Nanobody variants against an Aha1-like protein from Ruaniaceae

A tryptophan on a β-strand marks the site this nanobody is modelled to occupy, with more aromatic rings nearby and acidic residues on the surrounding loops and helix. The target is an Activator of Hsp90 ATPase homologue 1/2-like C-terminal domain-containing protein from Ruaniaceae, possibly a single domain of it. All structures here are computed rather than measured, as is each verdict on whether a change strengthens, weakens or maintains binding.

Target sequence: MSIDHAVADLDAGTITRTIRIEAPIRTVWTALTSAEHIATWWGHPSEFPDGWRAGSLGHFVWEDHTFPVRIDELEPQSAFALTWGDLDTTALEQSAAATQVRFTLAADGDTTTVTVLETGFDRLDAAARRAAMDENTGGWNTVLDALRDYTAGRATPADLQAVR

Starting nanobody, 124 residues: QVQLQESGGGLVQAGGSLRLSCAASGRLSSRAVMGWFRQAPGKEREFVAAVSWSKGSTYYADSVKGRFTISRDNAKNTVFLQMNSLKPEDTAVYYCAGRGPMTSGNRESAYFYWGKGTQVTVSS

This is the structural model for those sequences.
């Protein structure tokens, strides 16, 4: 099965992409679930006043905006999920376009398979849904390539290098 | 799917001006950032300028600050690049590009909508 790019299902309101990374699962997990690493490879500084853990509420910073984030799932070396909302809203229920992003990891020897699933676009009307999904389909191609570039060849989490 | 179409390129003498336009077909997210990149022969494509769709915040490469102005017209779904005081080193294919909240920064890899480009040639 070769899925080298993100795939959108407009009716279901879902986007998925699966990639293979030449790095052990512990390295990929650390890159996905550390605020400092995420700020580096993904480019989203974050603040979580209650810490980085399941159930925590915080926000990501993007350009001169913020958007609310809840960490939904943090299962070591298995799954990381978050819900994110509209720019410059303070609570997720204020967001018309909030979606969930779920990363799942599977070890394959010394490599890691990462699948992203974004859901919730079906709450948008048809025009807004298509626009948001077109944007994020292209976005996941870029973002997961960045994750792969950041992690490939890094045998341990200590080999990851956050760039300031 | 969003498609971007540049126009306004051409030949101009050094010190002259050009205005590039980028029309988007399809619907842009209100959270989009739209911008311009350029590629001179034999060089990597480089960032020129960007503008956020919602707030109109602008970003410029150091090499064009004070000479180029980016703007947008939300009603016309269009982004503009006003290029003044043009120099021979501004000669390049200029590409319209777009990104959204998924990515940050103005490196080429952060942008995922791309136009086909328009040639700008500045003669000495």
């Amino acid at each position: 099965m070769s899925i080298d790019h993100a795939v959108a299902d407009l009716d279901a309101g879902t986007i998925t992409r699966t990639i293979r990374i030449e790095a052990p699962i512990r390295t990929v997990w650390t890159a996905l679930t550390s605020a400092e690493h995420i700020a580096t490879w993904w480019g989203h500084p974050s603040e979580f006043p209650d810490g980085w853990r399941a159930g925590s509420l915080g926000h990501f910073v993007w350009e001169d905006h913020t958007f609310p984030v809840r960490i939904d799932e943090l299962e070591p070396q298995s799954a990381f999920a978050l819900t994110w909302g509209d720019l410059d809203t303070t609570a997720l229920e204020q967001s018309a376009a909030a979606t969930q992003v779920r990363f799942t990891l599977a070890a394959d020897g010394d490599t890691t398979t990462v699948t992203v699933l974004e859901t919730g676009f079906d709450r948008l009307d048809a025009a807004a849904r298509r626009a948001a999904m077109d944007e994020n389909t292209g976005g996941w191609n870029t973002v997961l390539d960045a994750l792969r570039d950041y992690t490939a060849g890094r045998a341990t989490p200590a080999d990851l290098q956050a760039v300031r | 799917q969003v498609q971007l179409q540049e126009s306004g390129g051409g030949l101009v003498q050094a010190g002259g001006s050009l205005r590039l336009s980028c029309a988007a077909s399809g619907r842009l997210s209100s959270r989009a950032v739209m911008g311009w990149f350029r590629q001179a022969p034999g060089k990597e494509r480089e960032f020129v300028a960007a503008v956020s769709w919602s707030k109109g915040s602008t970003y410029y490469a150091d090499s064009v600050k004070g000479r180029f102005t980016i703007s947008r017209d939300n009603a016309k779904n269009t982004v503009f690049l006003q290029m003044n005081s043009l120099k021979p080193e501004d000669t390049a294919v200029y590409y319209c590009a777009g990104r959204g909240p998924m990515t940050s920064g103005n490196r080429e890899s952060a942008y995922f909508y791309w136009g086909k480009g328009t040639q700008v040639t500045v003669s000495s």

Numbering runs sequentially along each chain, not by an antibody scheme. The tryptophan is target W62, and binder V33 and P101 rest against it. In CDR3, M102 lies among target W84, N136, G139, W140 and V143, while F112 and Y113 lean on the helix carrying target E135. CDR1 reaches target E135 and L87, and CDR2 meets target D64, H65 and D88. Each variant is made from, and compared with, the best design so far, called the reference.

1. With F112A in CDR3, the modelled interface deteriorates. The phenylalanine lies against target E135, G138 and G139, where the glycines leave the helix surface open to a flat ring. Alanine probably cannot cover that patch, although the variant gives no reliable placement in which to check. The starting design remains the reference.

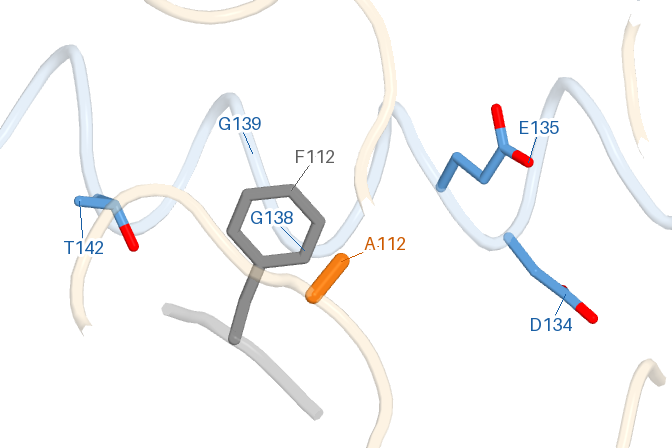
F112A near target E135, G138 and G139, with the old side chain in gray, the new one in orange and target residues in blue. In every panel, a dashed line is a polar contact in that particular model; a bond that most other predictions lack is treated as absent in the text.

2. R31K in CDR1 and G100D in CDR3 come together, and the modelled interface deteriorates. In the reference, R31 rests on target L87 and the backbone of G100 hydrogen-bonds to target W62. The variant cannot be positioned with confidence. An aspartate may be unwelcome on so acidic a surface, and lysine may be an imperfect substitute for arginine, but their effects cannot be separated. Neither is kept.

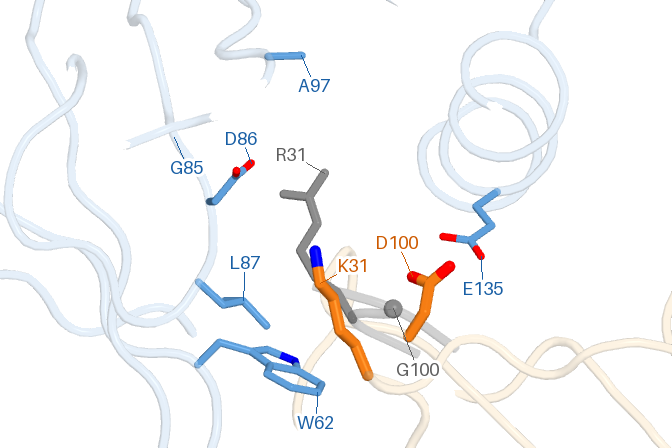
R31K and G100D, shown with target W62, D86, L87 and E135.

3. V33L lengthens a CDR1 side chain by one carbon, and the modelled interface deteriorates. Leucine touches target W62 just as valine does. Elsewhere, binder R27 gains a salt bridge to target D125 and binder Y59 settles against target E63 and D64, but binder R99 loses its salt bridge to E63. The extra bulk seems to shift the nanobody on its site, so valine stays.

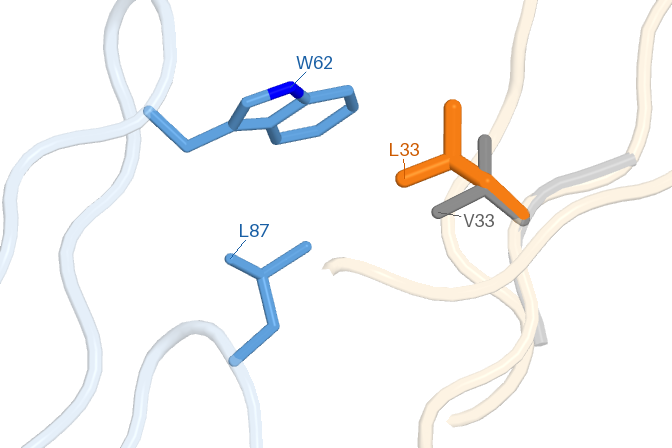
V33L beside target W62 and L87, with the old binder laid onto the new pose.

4. On changing CDR3 by R99N, the modelled interface deteriorates sharply. The arginine forms a salt bridge with target E63, and the variant has no dependable pose. Asparagine is both shorter and neutral, which suggests that reaching this carboxylate with a positive charge matters. The reference keeps R99.

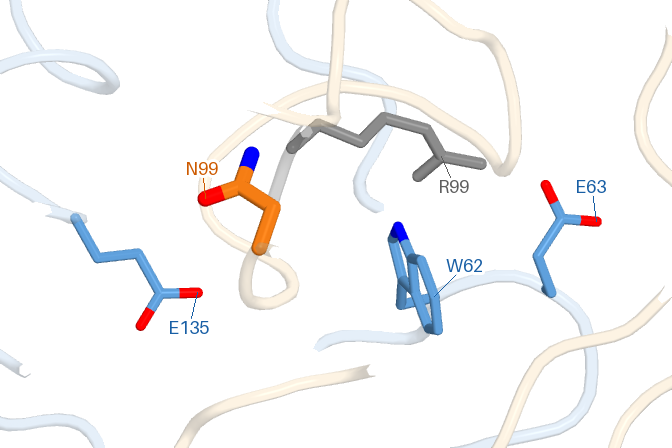
R99N with target W62, E63 and E135.

5. Y113N, at the end of CDR3, makes the modelled interface deteriorate. The tyrosine lies against target E135 and hydrogen-bonds to its backbone. A small amide presumably does neither well, but the variant's placement is too uncertain to show what is actually lost. The change is dropped.

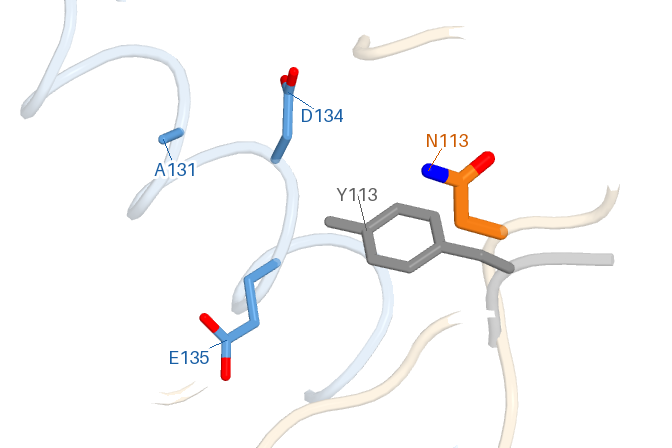
Y113N alongside target A131, D134 and E135.

6. With P101F in CDR3, the modelled interface improves. Proline contacts target W62 and makes a backbone hydrogen bond to target H44. Phenylalanine preserves both, reaches further to target F67 and W84, and adds a backbone hydrogen bond to W62. The likely reason for the gain is that its ring fills an aromatic hollow that proline only borders. Binder R27 also meets target A131, while binder S104 loses its packing against target G43. This variant becomes the reference.

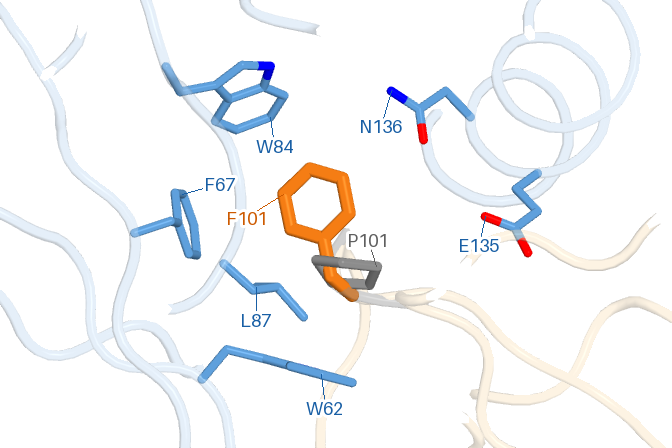
P101F among target W62, F67, W84 and L87.

7. After R31V in CDR1, the modelled interface deteriorates badly. The arginine lies along target L87, and with valine no trustworthy pose emerges. A hydrophobic side chain might seem a natural partner for leucine, but this position apparently needs length, a polar tip or both. R31 is retained.

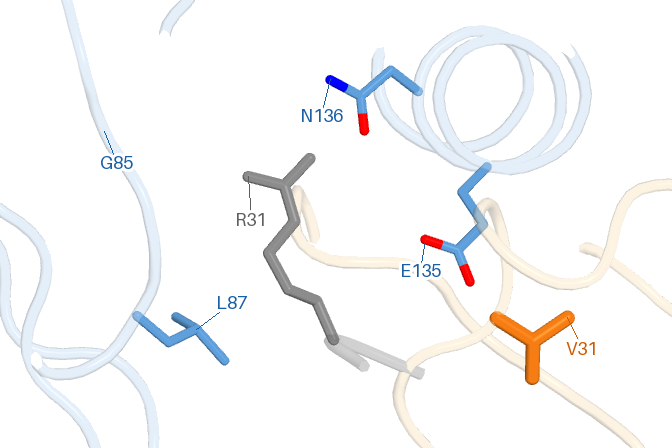
R31V near target G85, L87, E135 and N136, with the variant laid onto the earlier design's pose.

8. G100R puts a long, charged side chain into CDR3, and the modelled interface deteriorates greatly. Glycine only grazes target W62, whereas arginine lies against target E135 and forms a salt bridge with it. Some new packing appears elsewhere, but binder S29 loses its hydrogen bond to E135 and binder R27 leaves target A127 and A131. The arginine may be taking the glutamate at the expense of CDR1, so that a sensible charge pair costs more than it brings. The reference stands.

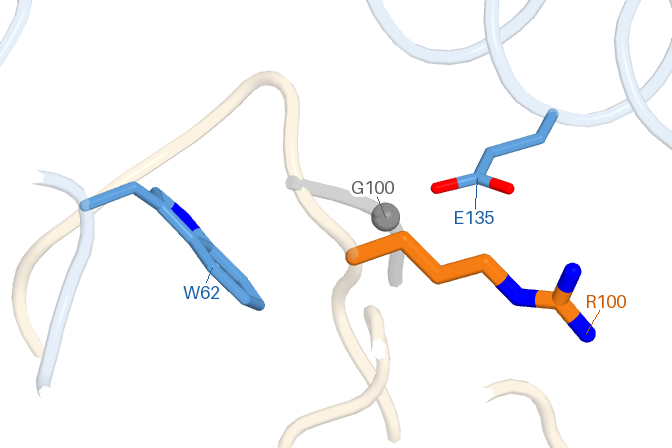
G100R with target W62 and E135.

9. Under S29V in CDR1, the modelled interface deteriorates. Serine hydrogen-bonds to target E135 through both backbone and side chain, and valine exchanges those bonds for packing against target A131 and E135. Binder R27, G105 and Y113 also lose contacts, with target A127, E63 and E135 respectively. Added packing apparently does not repay the missing hydroxyl, and the change is not kept.

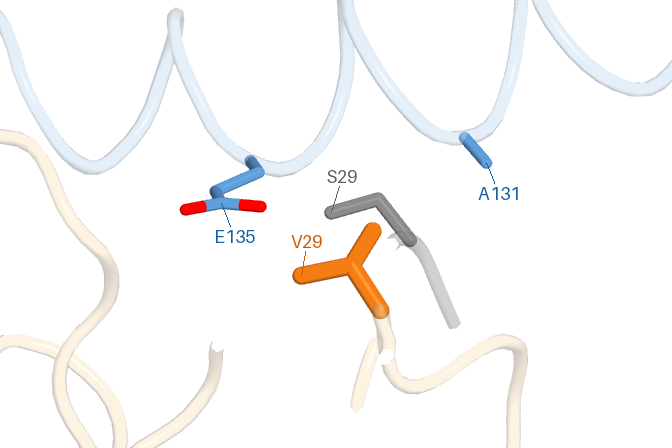
S29V beside target A131 and E135.

10. With S29T at the same position, the modelled interface improves greatly. Threonine rests on target A131 and E135, as valine does, while keeping a side-chain hydrogen bond to E135. Valine and threonine are nearly the same shape, so the comparison points to the hydroxyl as the deciding feature, with the methyl group supplying packing that serine lacks. Binder R31 also gains contacts with target E135 and N136, and binder S104 again lies against target G43. The new reference carries S29T and P101F.

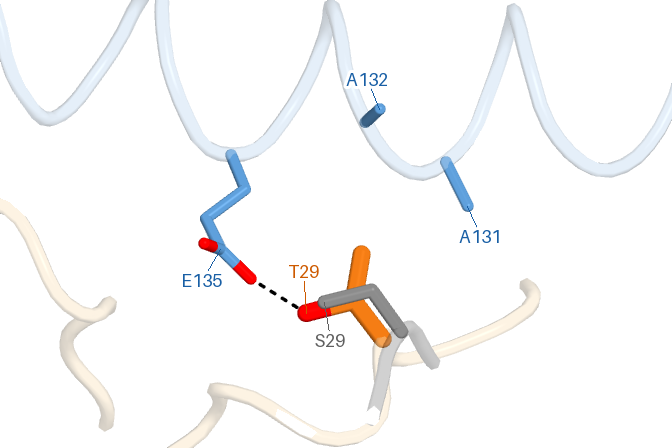
S29T beside target A131, A132 and E135.

11. K55P places a proline in CDR2, and the modelled interface deteriorates severely. Lysine hydrogen-bonds to the backbone of target D64, lies against target H65 and pairs with target D88. Proline keeps only the H65 contact. Binder S54 also loses its hydrogen bond to H65, and binder R31 loses contacts with target E135 and N136. Both the missing charge and a constrained loop backbone could contribute. Lysine stays.

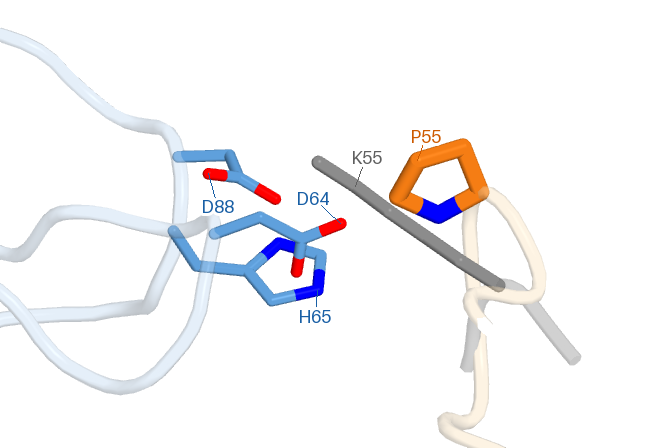
K55P with target D64, H65 and D88.

12. V33L returns, now alongside S29T and P101F, and the modelled interface deteriorates steeply. Leucine again contacts target W62 while its surroundings rearrange. Binder T29, S52 and S54 gain contacts, but binder R27 leaves target A131, and binder R31 no longer packs against target L87 or E135. A poorer result in both backgrounds suggests that the space beside W62 is sized for valine, which is retained.

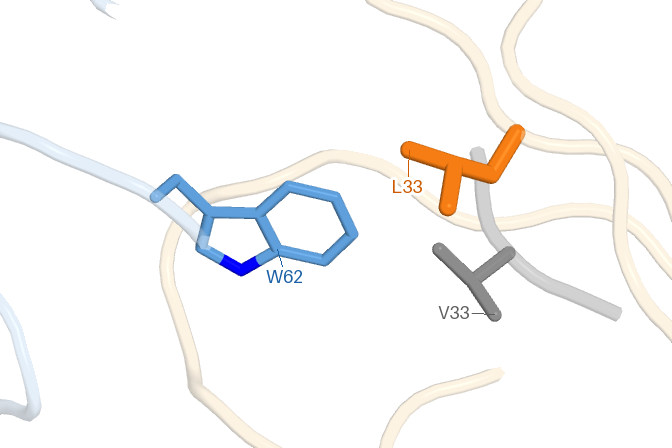
V33L next to target W62.

13. When S54R in CDR2 is combined with G100N in CDR3, the modelled interface improves. S54 hydrogen-bonds to target H65, whereas R54 lies against target H65 and L87 and forms a salt bridge with target D88. N100 packs against target E135 and hydrogen-bonds to it and to target N136, where glycine hardly makes contact. Binder R31 gives up its own contacts with those residues, but binder T29 gains a backbone hydrogen bond to E135, in contrast to the bond lost from position 29 with G100R. Either change could account for the gain, and both enter the reference.

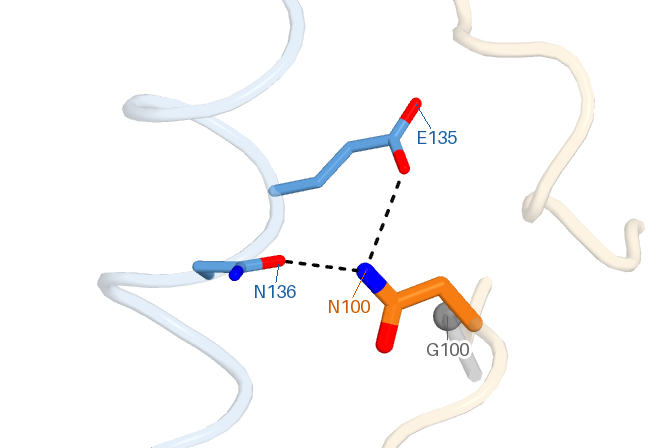
G100N with target E135 and N136.

14. Y113I in CDR3 leaves the modelled interface about level. Tyrosine hydrogen-bonds to the backbone of target D134, E135 and G138 and lies against that helix, while isoleucine finds no lasting contact. Binder Q1 and V2 also let go of D134. The contacts do not explain why these losses cost so little, especially given the result for Y113N in the starting design. The reference keeps its tyrosine.

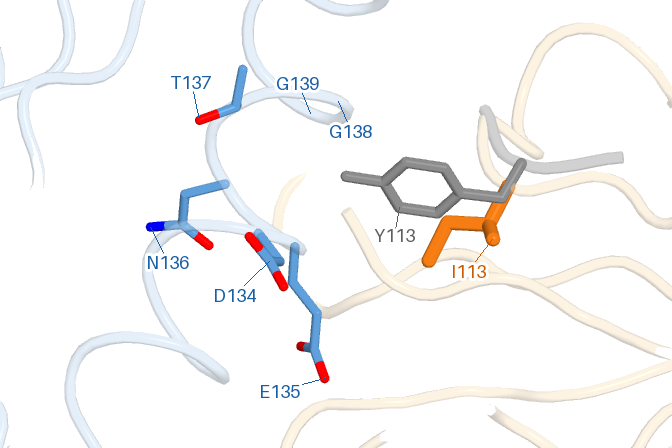
Y113I alongside target residues D134 to G139.

15. K55W in CDR2 is paired with R99Y in CDR3, and the modelled interface deteriorates drastically. In the reference, K55 contacts target D64 and H65, and R99 pairs with target E63. The variant cannot be reliably placed. Replacing positive charges with bulky rings beside an acidic loop is a plausible cause, in line with R99N and K55P, though neither change can be blamed alone. Both are discarded.

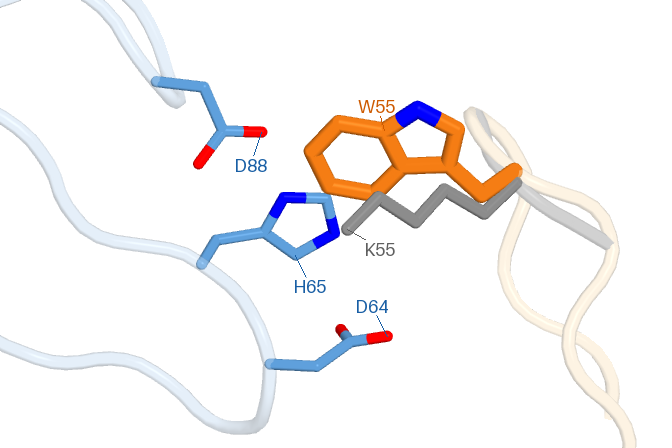
K55W near target D64, H65 and D88, with the variant laid onto the earlier design's pose.

16. With A110T in CDR3, the modelled interface is essentially unchanged. Alanine just brushes target T142, and threonine makes no persistent contact with the target. The position is probably too peripheral for a modest substitution to matter, and the reference stays as it is.

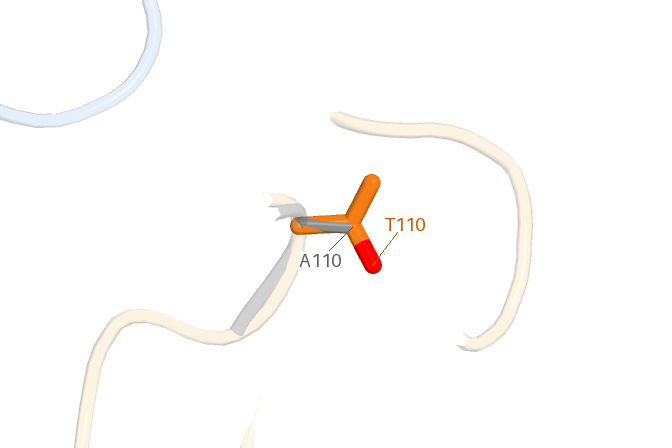
A110T, with no target residue close enough to be drawn.

17. F112Y adds a hydroxyl to a CDR3 ring, and the modelled interface holds steady. Both rings cover target G138, G139 and T142, and binder F101 picks up a backbone hydrogen bond to target W62. Taken with F112A, this suggests that the ring does the work and the hydroxyl is merely tolerated. Phenylalanine remains.

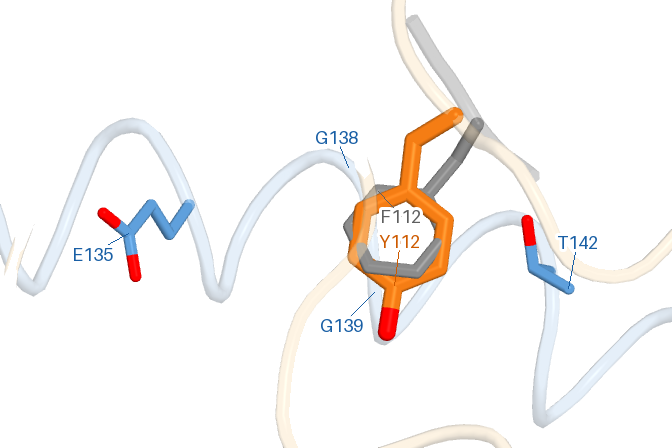
F112Y with target E135, G138, G139 and T142.

18. With R31Y in CDR1, the modelled interface deteriorates. In this reference, R31 hydrogen-bonds to the backbone of target G85, forms a salt bridge with target D86 and rests on target L87. Tyrosine keeps the L87 contact and hydrogen-bonds to D86, but the charge pair and the G85 bond disappear, and binder M102 loses contact with target W84. A long polar side chain seems to replace only part of what arginine offers, and the change is not adopted.

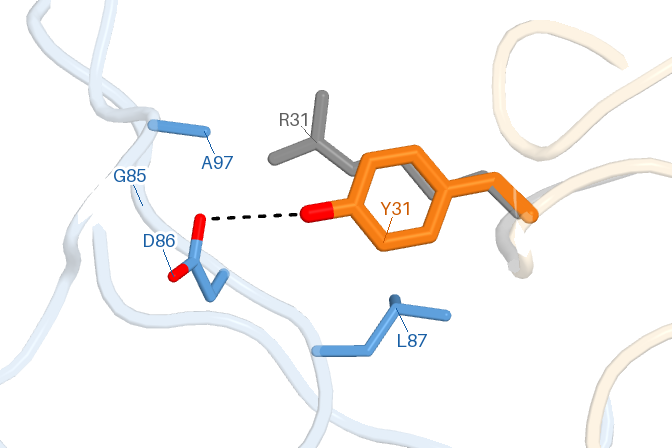
R31Y near target G85, D86, L87 and A97.

The best design overall is variant 13, which carries S29T, S54R, G100N and P101F. Its modelled interface is greatly improved over the start and is predicted with confidence.

Final sequence: QVQLQESGGGLVQAGGSLRLSCAASGRLTSRAVMGWFRQAPGKEREFVAAVSWRKGSTYYADSVKGRFTISRDNAKNTVFLQMNSLKPEDTAVYYCAGRNFMTSGNRESAYFYWGKGTQVTVSS

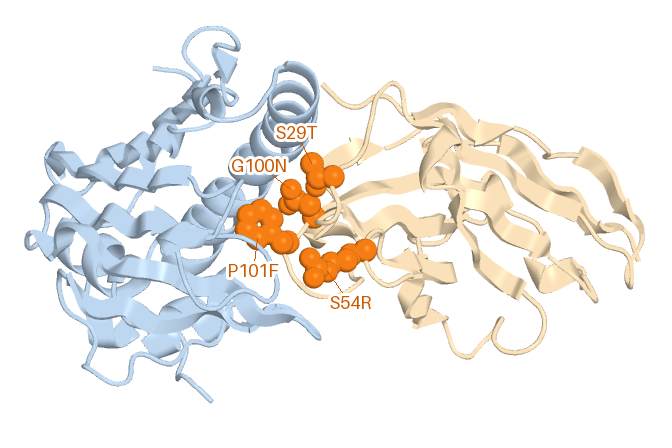
The whole final complex, with the target in pale blue, the binder in pale orange and the side chains that differ from the start as orange spheres.

The predictions favor a binder that fills the target's aromatic center from CDR3. Phenylalanine at binder position 101 reaches target W62, F67 and W84, and M102, never varied here, sits beside it against target W84, W140 and V143. Valine suits binder position 33 at the edge of this cluster. Along the target helix, the models prefer threonine at binder position 29, which both packs and hydrogen-bonds to target E135, and a phenylalanine or tyrosine ring at 112 over target G138 and G139.

Toward the acidic loops, the predictions favor long, positively charged side chains: binder R99 for target E63, R31 for target D86, and K55 beside target D64 and H65. Binder R54, facing target D88, and the neutral N100, facing target E135 and N136, are supported only as a pair. Binder position 110 accepts threonine, and 113 accepts isoleucine in the improved design, although asparagine fares poorly there in the starting one. On this computed evidence, the things to avoid are replacing the basic residues at 31, 55 and 99, removing the hydroxyl at 29 or the ring at 112, enlarging 33 to leucine, and putting arginine at 100, even though it finds a salt bridge.